The surface we are looking at belongs to a NIPSNAP domain-containing protein from the Nitrospinae/Tectomicrobia group. Helices, strands and loops meet here, mixing hydrophobic and charged side chains, and a 63-residue minibinder covers them with its five strands.

The target: MRTHGMGLFAEMMDFDPPNDEAARARFDKDYFRKRLAVPGICGAASYEAIKGTPRFLHLYEADDVHAFYSEAFKEAVAPSEDEDEGIEKAKTAGVRLVCAQIYPALPINTPACPTVDLAGLAPVVQFGRIFVPPEKRADFNGWYAQERAPLVEKVPGIRRIRRYAPVEGDEVMVVLYEMEDESVTQTAEWKEMMSTDWTARVKGYYRQAEGSPGVYRRCGIAY

The starting binder: FFIEIYFKKDGLDFTVILLNNIKGDLLLYIIYDKDGYRISYLYRYDPKKKKFILKHKIKIKLK

Here is the predicted structure of the unmutated complex.
């Protein structure tokens, strides 16, 4: 079991009823296990929105983004039955992001850590998709590294914060807040960190994607 | 580590990402938009050859 992956595949979608129940059952029964069997994939979880859109968020973690472009991954995600094709056709509001982790960064020349992270993906996540003008990305990244992430990491109920840059999908900055439950975003500590002067300056130039940030509760097994 | 560089060349806007994974591999990603497509080149460093080897080229139509 791997301790930490630098690759994230995020797939977000809606399903029109009655196909939503069939899709959930198929993912829970079969799809996540098949995809987790692909070399280099080290975690997966499915989530349903408490807040925001699209309604469903599937997260896969890998050693790096290359796993998501392997022949084994292509085979694992390919429809193999009529039901699989029906589920694929029923998807709406599709978002697909394949991302490299940019925070936390790994030290140069650090050997692979033998530590096993058995906690997996958190029960609740806030998933942010943020358009940042290219000329402002250095300030945005500096703000997150120097102020936002350290403050978030002190908020009771936060397990960790991770940030990603996509290599496929919309050119957004991705933020994943992993938390124990959705009440974390209602705490005074959460609200206080959102009120800094640097935050106000950054908000002057970025824009949330439609339906972002979403708050999602895990509805499938985390691996 | 993580390094992200944005630059313009030949009328195109490039994003370059250089980072490592937990196994110590060096990874280089080059991303730009052209003619309504996002094009991404994904490289991995081969220490025996002392160069980055292209592993995947991705071309996705933009909305």
């Amino acid at each position: 079991m791997r301790t930490h992956g630098m690759g994230l595949f995020a797939e977000m979608m809606d399903f029109d009823p009655p196909n939503d129940e069939a899709a959930r059952a198929r993912f829970d029964k079969d799809y996540f296990r098949k995809r987790l069997a692909v070399p280099g994939i080290c975690g997966a979880a499915s989530y349903e929105a408490i807040k925001g859109t699209p309604r469903f968020l599937h997260l896969y973690e890998a050693d790096d983004v290359h796993a998501f472009y392997s022949e084994a991954f292509k085979e694992a995600v390919a429809p193999s039955e009529d039901e699989d094709e029906g589920i694929e056709k029923a998807k709406t509001a599709g978002v697909r992001l394949v991302c490299a982790q940019i925070y936390p960064a790994l030290p140069i020349n650090t050997p692979a850590c033998p530590t096993v992270d058995l906690a997996g993906l958190a029960p609740v996540v806030q998933f942010g998709r943020i358009f940042v003008p290219p000329e402002k990305r250095a300030d945005f990244n500096g703000w997150y590294a120097q102020e936002r992430a350290p403050l978030v990491e002190k908020v009771p109920g936060i397990r960790r914060i991770r940030r990603y840059a996509p290599v496929e999908g919309d050119e957004v900055m991705v933020v994943l807040y992993e938390m124990e439950d959705e009440s974390v975003t209602q705490t005074a500590e959460w609200k206080e960190m959102m009120s800094t002067d640097w935050t106000a300056r950054v908000k002057g130039y970025y824009r949330q994607a439609e339906g972002s940030p979403g708050v999602y509760r895990r509805c499938g097994i985390a691996y | 580590f993580f390094i992200e560089i944005y630059f313009k060349k030949d009328g195109l806007d490039f994003t370059v990402i250089l980072l490592n994974n937990i196994k110590g591999d060096l990874l280089l990603y080059i991303i730009y938009d052209k003619d309504g497509y996002r094009i991404s080149y994904l490289y991995r460093y081969d220490p025996k050859k002392k160069k980055f080897i292209l592993k995947h080229k991705i071309k996705i139509k933009l909305k």

Binder residues Y29, I31, L42 and I58 lie over a patch that includes the target's V65, H66, Y69 and V167. Elsewhere the target offers acidic D63, D64 and E171, basic R137, and a loop running through L106. Every structure here is a computer model, and every binding outcome is a prediction drawn from such models.

## Mutant 1: D33N

For D33N, the interface is predicted to bind better. The binder's aspartate sits close to the target's E171, negative beside negative. Asparagine keeps the size, drops the charge and hydrogen bonds to that glutamate, so a likely repulsion becomes an attraction. This mutant becomes our working design, the one we build on and compare against.

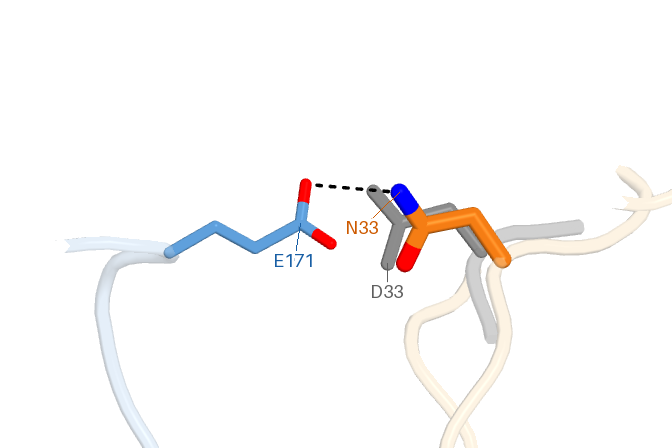
D33N beside the target's E171, with the old side chain gray, the new one orange and target residues blue. These views use one predicted model apiece and draw its polar contacts as dashes; a bond that most other predictions lack is treated as absent in the text.

## Mutant 2: N20Q/K23N

Binding-wise, N20Q/K23N is predicted to be impaired. The binder's N20 rests on the target's L106 and hydrogen bonds to the backbone of P107, while K23 forms a salt bridge with the target's D63. Both replacements merely graze the target. Either loss could matter, and we keep neither substitution.

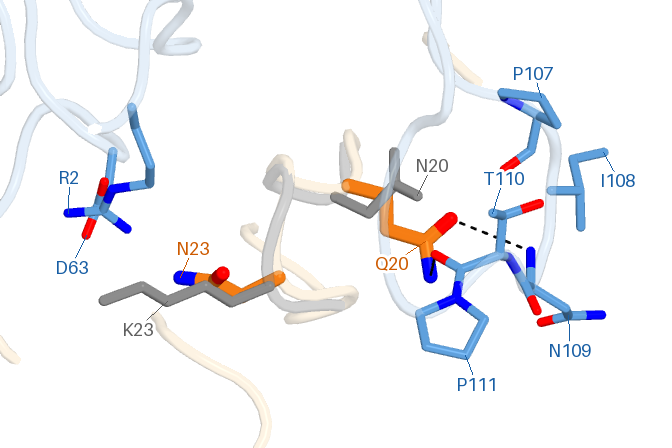
N20Q/K23N with the target's R2, D63 and P107 through P111.

## Mutant 3: R38N/K55Q

If we make R38N/K55Q, binding is expected to be comparable. Binder position 38 gives up its salt bridge to the target's E171 but gains a hydrogen bond to the backbone of G169, perhaps a fair trade. Glutamine at 55 leans on the target's H66 just as lysine does. The working design stays as it is.

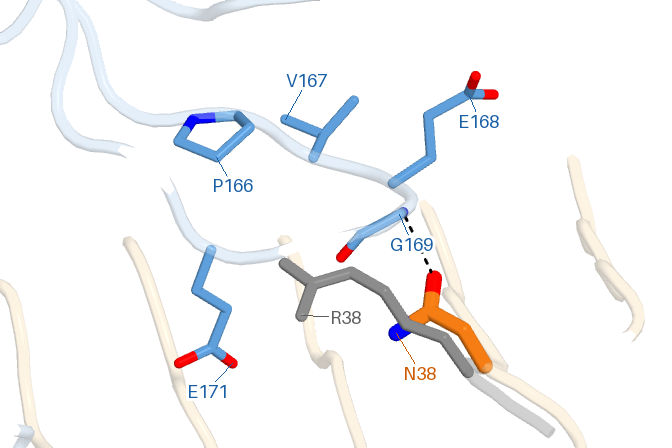
R38N with the target's P166 through G169 and E171.

## Mutant 4: N21R/L27F

Next is N21R/L27F, and predicted affinity is far worse. The binder's N21 touches the target's M6 and hydrogen bonds to its D64, against which binder L27 also sits. The mutant cannot be placed reliably, so we have no new contacts to read. Two larger side chains may simply crowd this spot. We discard both.

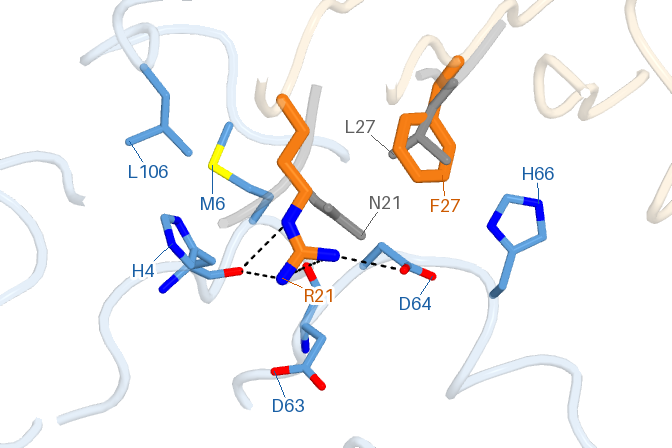
N21R/L27F among target residues including M6, D63, D64 and H66.

## Mutant 5: E4K/L19K

With E4K/L19K, the binder's modeled hold loosens greatly. In the working design, E4 hydrogen bonds to the target's N141, and L19 brushes the target's M6, A100 and Q101. With the lysines, no dependable binding arrangement emerges. One may be repelled by the target's R137, and the other may bring charge into fairly nonpolar surroundings. Neither goes forward.

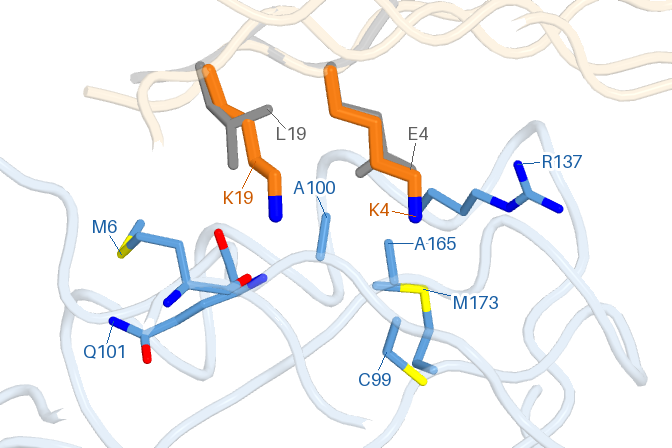
E4K/L19K laid onto the working design's pose, near the target's M6, A100, Q101 and R137.

## Mutant 6: F2M/V16A

With F2M/V16A in place, predicted binding rises. Flexible methionine keeps phenylalanine's contact with the target's I102 and also reaches A105. Binder position 16 makes no lasting target contact either way.

Other contacts rearrange: binder Y6 moves from the target's P134 to R137 and N141, and binder L19 settles against the target's M6. Meanwhile, the binder's T15 and N20 let go of the target's R137 and L106, respectively. We cannot divide the credit, and both substitutions join the working design.

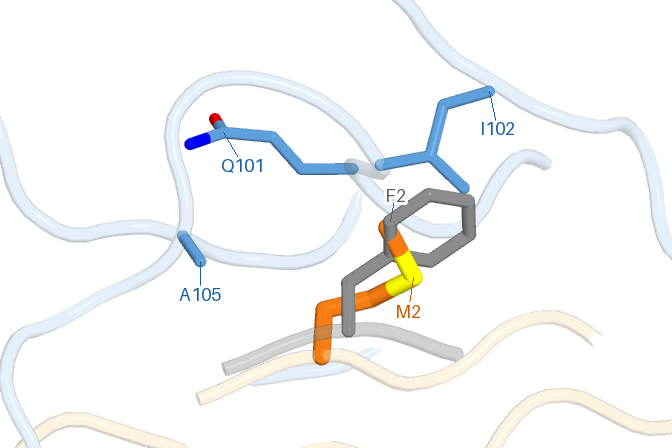
F2M with the target's Q101, I102 and A105.

## Mutant 7: R38K/I58E

For R38K/I58E, the interface is computed to bind far worse. The binder's R38 pairs with the target's E171, and I58 lies against the target's Y69 and E168. The mutant finds no convincing placement. Since lysine preserves the charge at 38, suspicion falls on I58E, which trades hydrophobic packing for an acid next to another acid. We drop the pair.

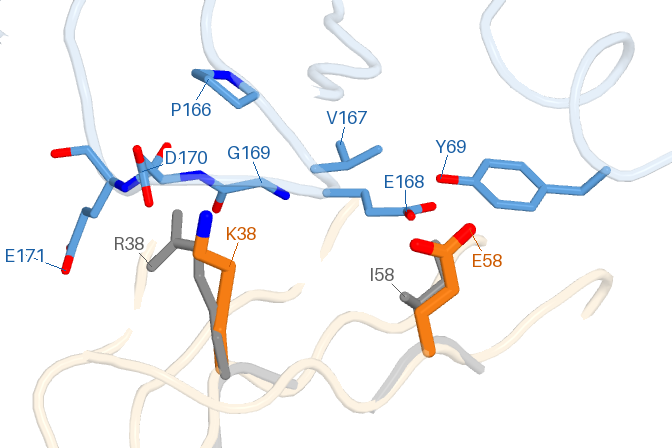
R38K/I58E laid onto the working design's pose, with the target's Y69 and P166 through E171.

## Mutant 8: I58V

In terms of predicted binding, I58V is essentially unchanged. Valine is one carbon smaller yet still meets the target's Y69 and E168, suggesting that a branched hydrophobic side chain of either size will serve. The working design retains isoleucine.

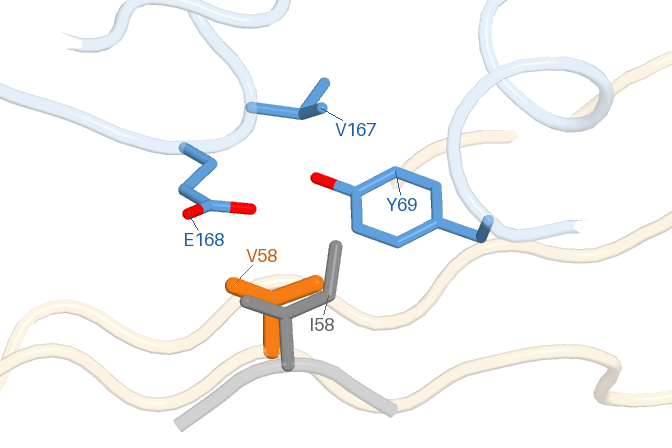
I58V with the target's Y69, V167 and E168.

## Mutant 9: Y6M/L62R

If we make Y6M/L62R, binding is expected to be far better. Methionine at binder position 6 stays against the target's R137, though tyrosine's hydrogen bond to N141 goes. At 62, a leucine with no regular partner becomes an arginine that forms a salt bridge with the target's E171.

The binder's E4 also gains a salt bridge to the target's R137, and N20 picks up its hydrogen bond to the target's P107 backbone. The two new charge pairs plausibly explain the gain, although neither substitution is tested alone. Both are carried forward.

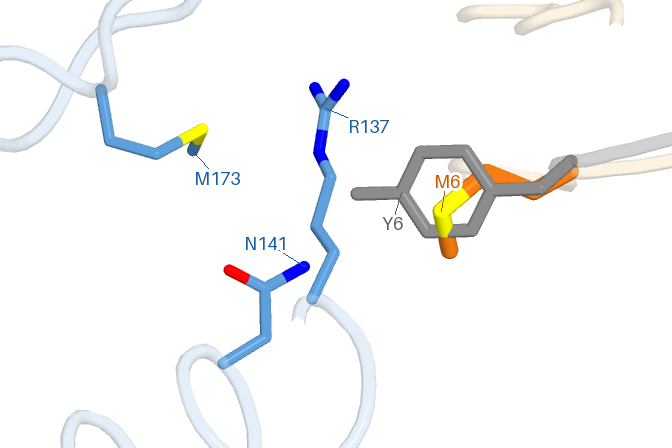
Y6M with the target's R137, N141 and M173.

## Mutant 10: F1V/Y43D

Now F1V/Y43D: predicted affinity worsens sharply. The binder's F1 lies on the target's I108 and shares a backbone hydrogen bond with L106, whereas valine only skims A105. Binder position 43 goes from hardly touching the target to no consistent contact, but aspartate, a poor strand former, might unsettle the fold. The whole binder shifts, losing contacts with the target's R137, V167 and E168. We leave both substitutions behind.

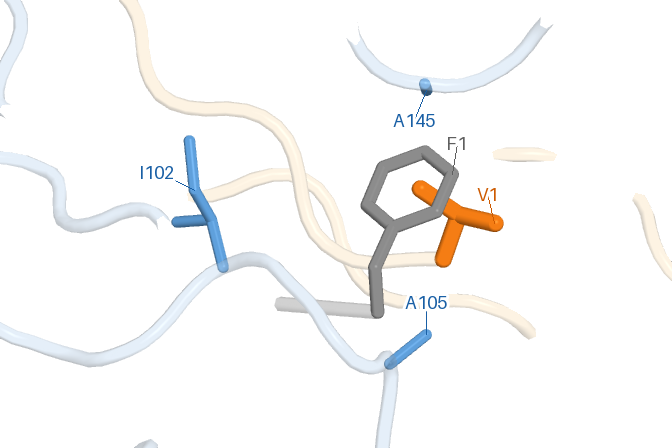
F1V, with the old binder laid onto the new pose, near the target's I102, A105 and A145.

## Mutant 11: N20R

With N20R, the predicted hold on the target loosens. Asparagine's hydrogen bond to the target's P107 backbone disappears, arginine scarcely reaches the target's M6, and binder F1 comes off the target's I108. Glutamine also loses that bond in mutant 2, so the short amide seems to have the reach this loop needs. N20 stays.

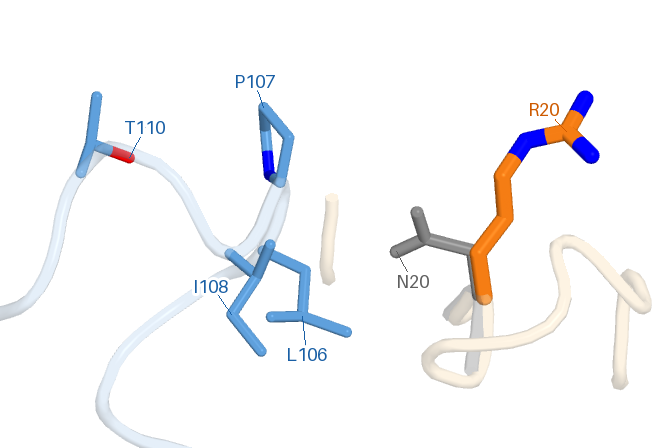
N20R with the target's L106, P107, I108 and T110.

## Mutant 12: I22D/N33Y

With I22D/N33Y in place, computed binding falls steeply. The binder's I22 nestles against the target's T3 and L106, while aspartate makes only glancing contact with H4 and P107. Tyrosine at 33 touches the target's E171 without asparagine's hydrogen bond, and binder R38 exchanges its salt bridge there for a hydrogen bond to the target's P166 backbone. Both sites may contribute, and the working design stands.

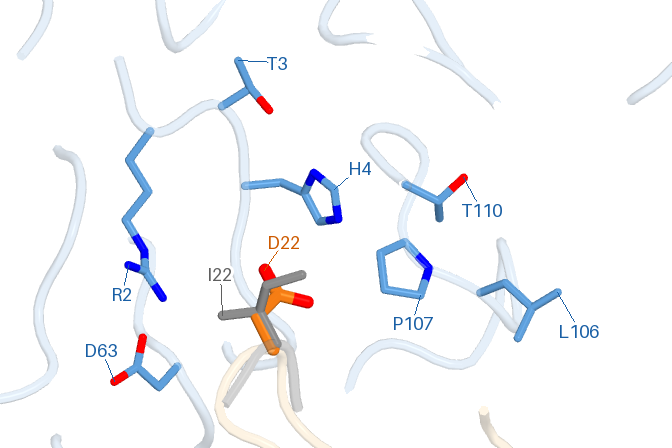
I22D among target residues including T3, H4, L106 and P107.

## Mutant 13: M2F/N33D

For M2F/N33D, which restores two starting residues, the interface is predicted to bind much worse. Phenylalanine still contacts the target's I102, but aspartate again faces the like charge of E171. Binder R62 loses its salt bridge to that glutamate, and L19 leaves the target's M6. Mutant 1 points to the aspartate as at least part of the cause. We keep M2 and N33.

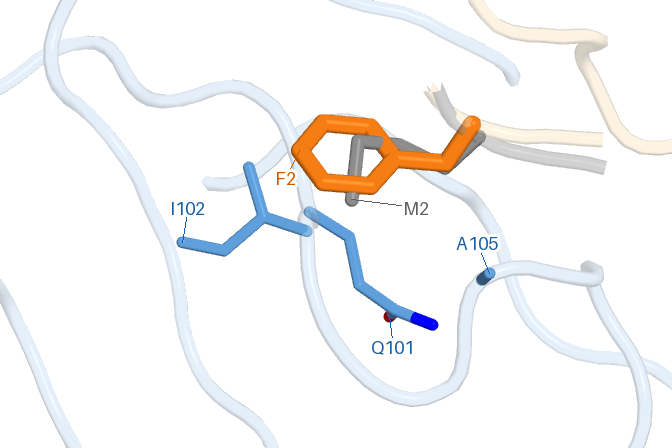
M2F with the target's Q101, I102 and A105.

## Mutant 14: L42K

Binding-wise, L42K is predicted to be severely impaired. The leucine contacts the target's V65, H66, Y69 and V167, and with lysine there is no trustworthy model of the complex. Burying a charge in this largely nonpolar patch probably costs too much, because lysine must shed its water. Leucine remains.

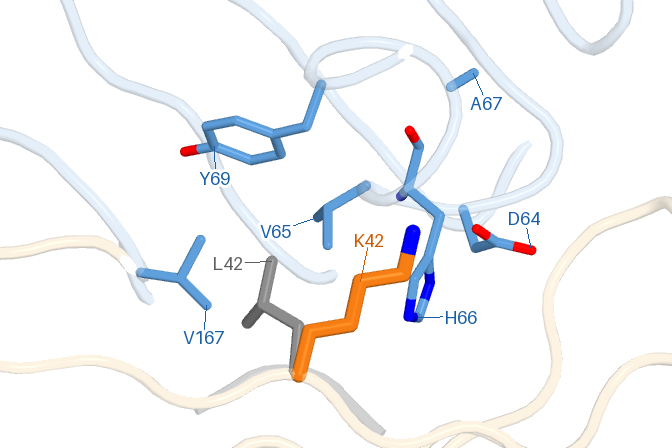
L42K laid onto the working design's pose, among target residues including V65, H66, Y69 and V167.

## Mutant 15: M6F/K55L

If we make M6F/K55L, binding is expected to be poorer. Phenylalanine keeps contact with the target's R137 and adds A138, and leucine still meets the target's H66, so the local contacts do not explain the decline.

Elsewhere, binder M2 and E4 gain contacts with the target's A105 and I102. But E4 loses its salt bridge to the target's R137, and binder F1 releases the target's L106 and I108. Those losses may outweigh the gains, and we take neither substitution.

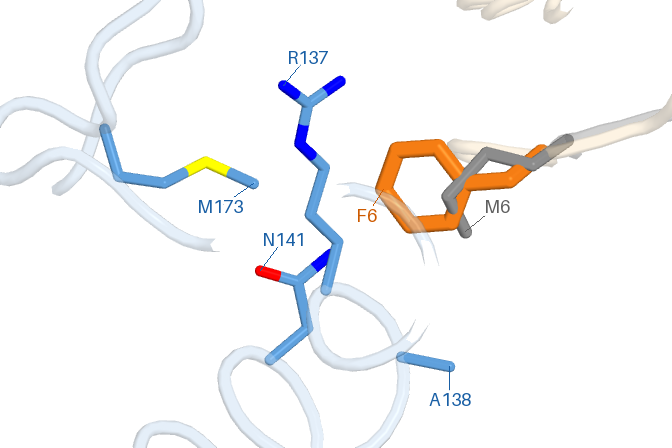
M6F with the target's R137, A138, N141 and M173.

## The design and its target

The best design overall is mutant 9, which carries F2M/Y6M/V16A/D33N/L62R and is predicted to bind far better than the start, with a confidently modeled interface.

Its sequence: FMIEIMFKKDGLDFTAILLNNIKGDLLLYIIYNKDGYRISYLYRYDPKKKKFILKHKIKIKRK

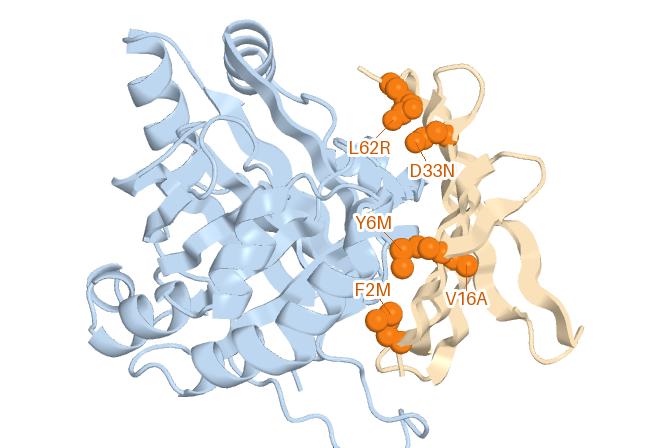
The whole final complex, with the target pale blue, the binder pale orange and side chains that differ from the start as orange spheres.

So what does this target want? The predictions favor hydrophobic side chains over its Y69 and V167 patch: leucine at binder position 42, and isoleucine or valine at 58. The binder's Y29 and I31 also cover that patch, though neither is varied. Along the target's L106 loop, the favored designs keep F1, a short amide at 20 and hydrophobic I22.

Around the target's charges, the predictions favor complementary partners: neutral N33 and positive R62 for its E171, N21 and K23 for its D64 and D63, and acidic E4 for its R137. Flexible methionines at binder positions 2 and 6 also feature in the favored designs, though, like many of these preferences, they are tested only in paired substitutions.

The models argue against putting charge into the hydrophobic patch, placing an acid opposite the target's E171, adding bulk beside its D64, or lengthening the side chain that reaches its P107 backbone.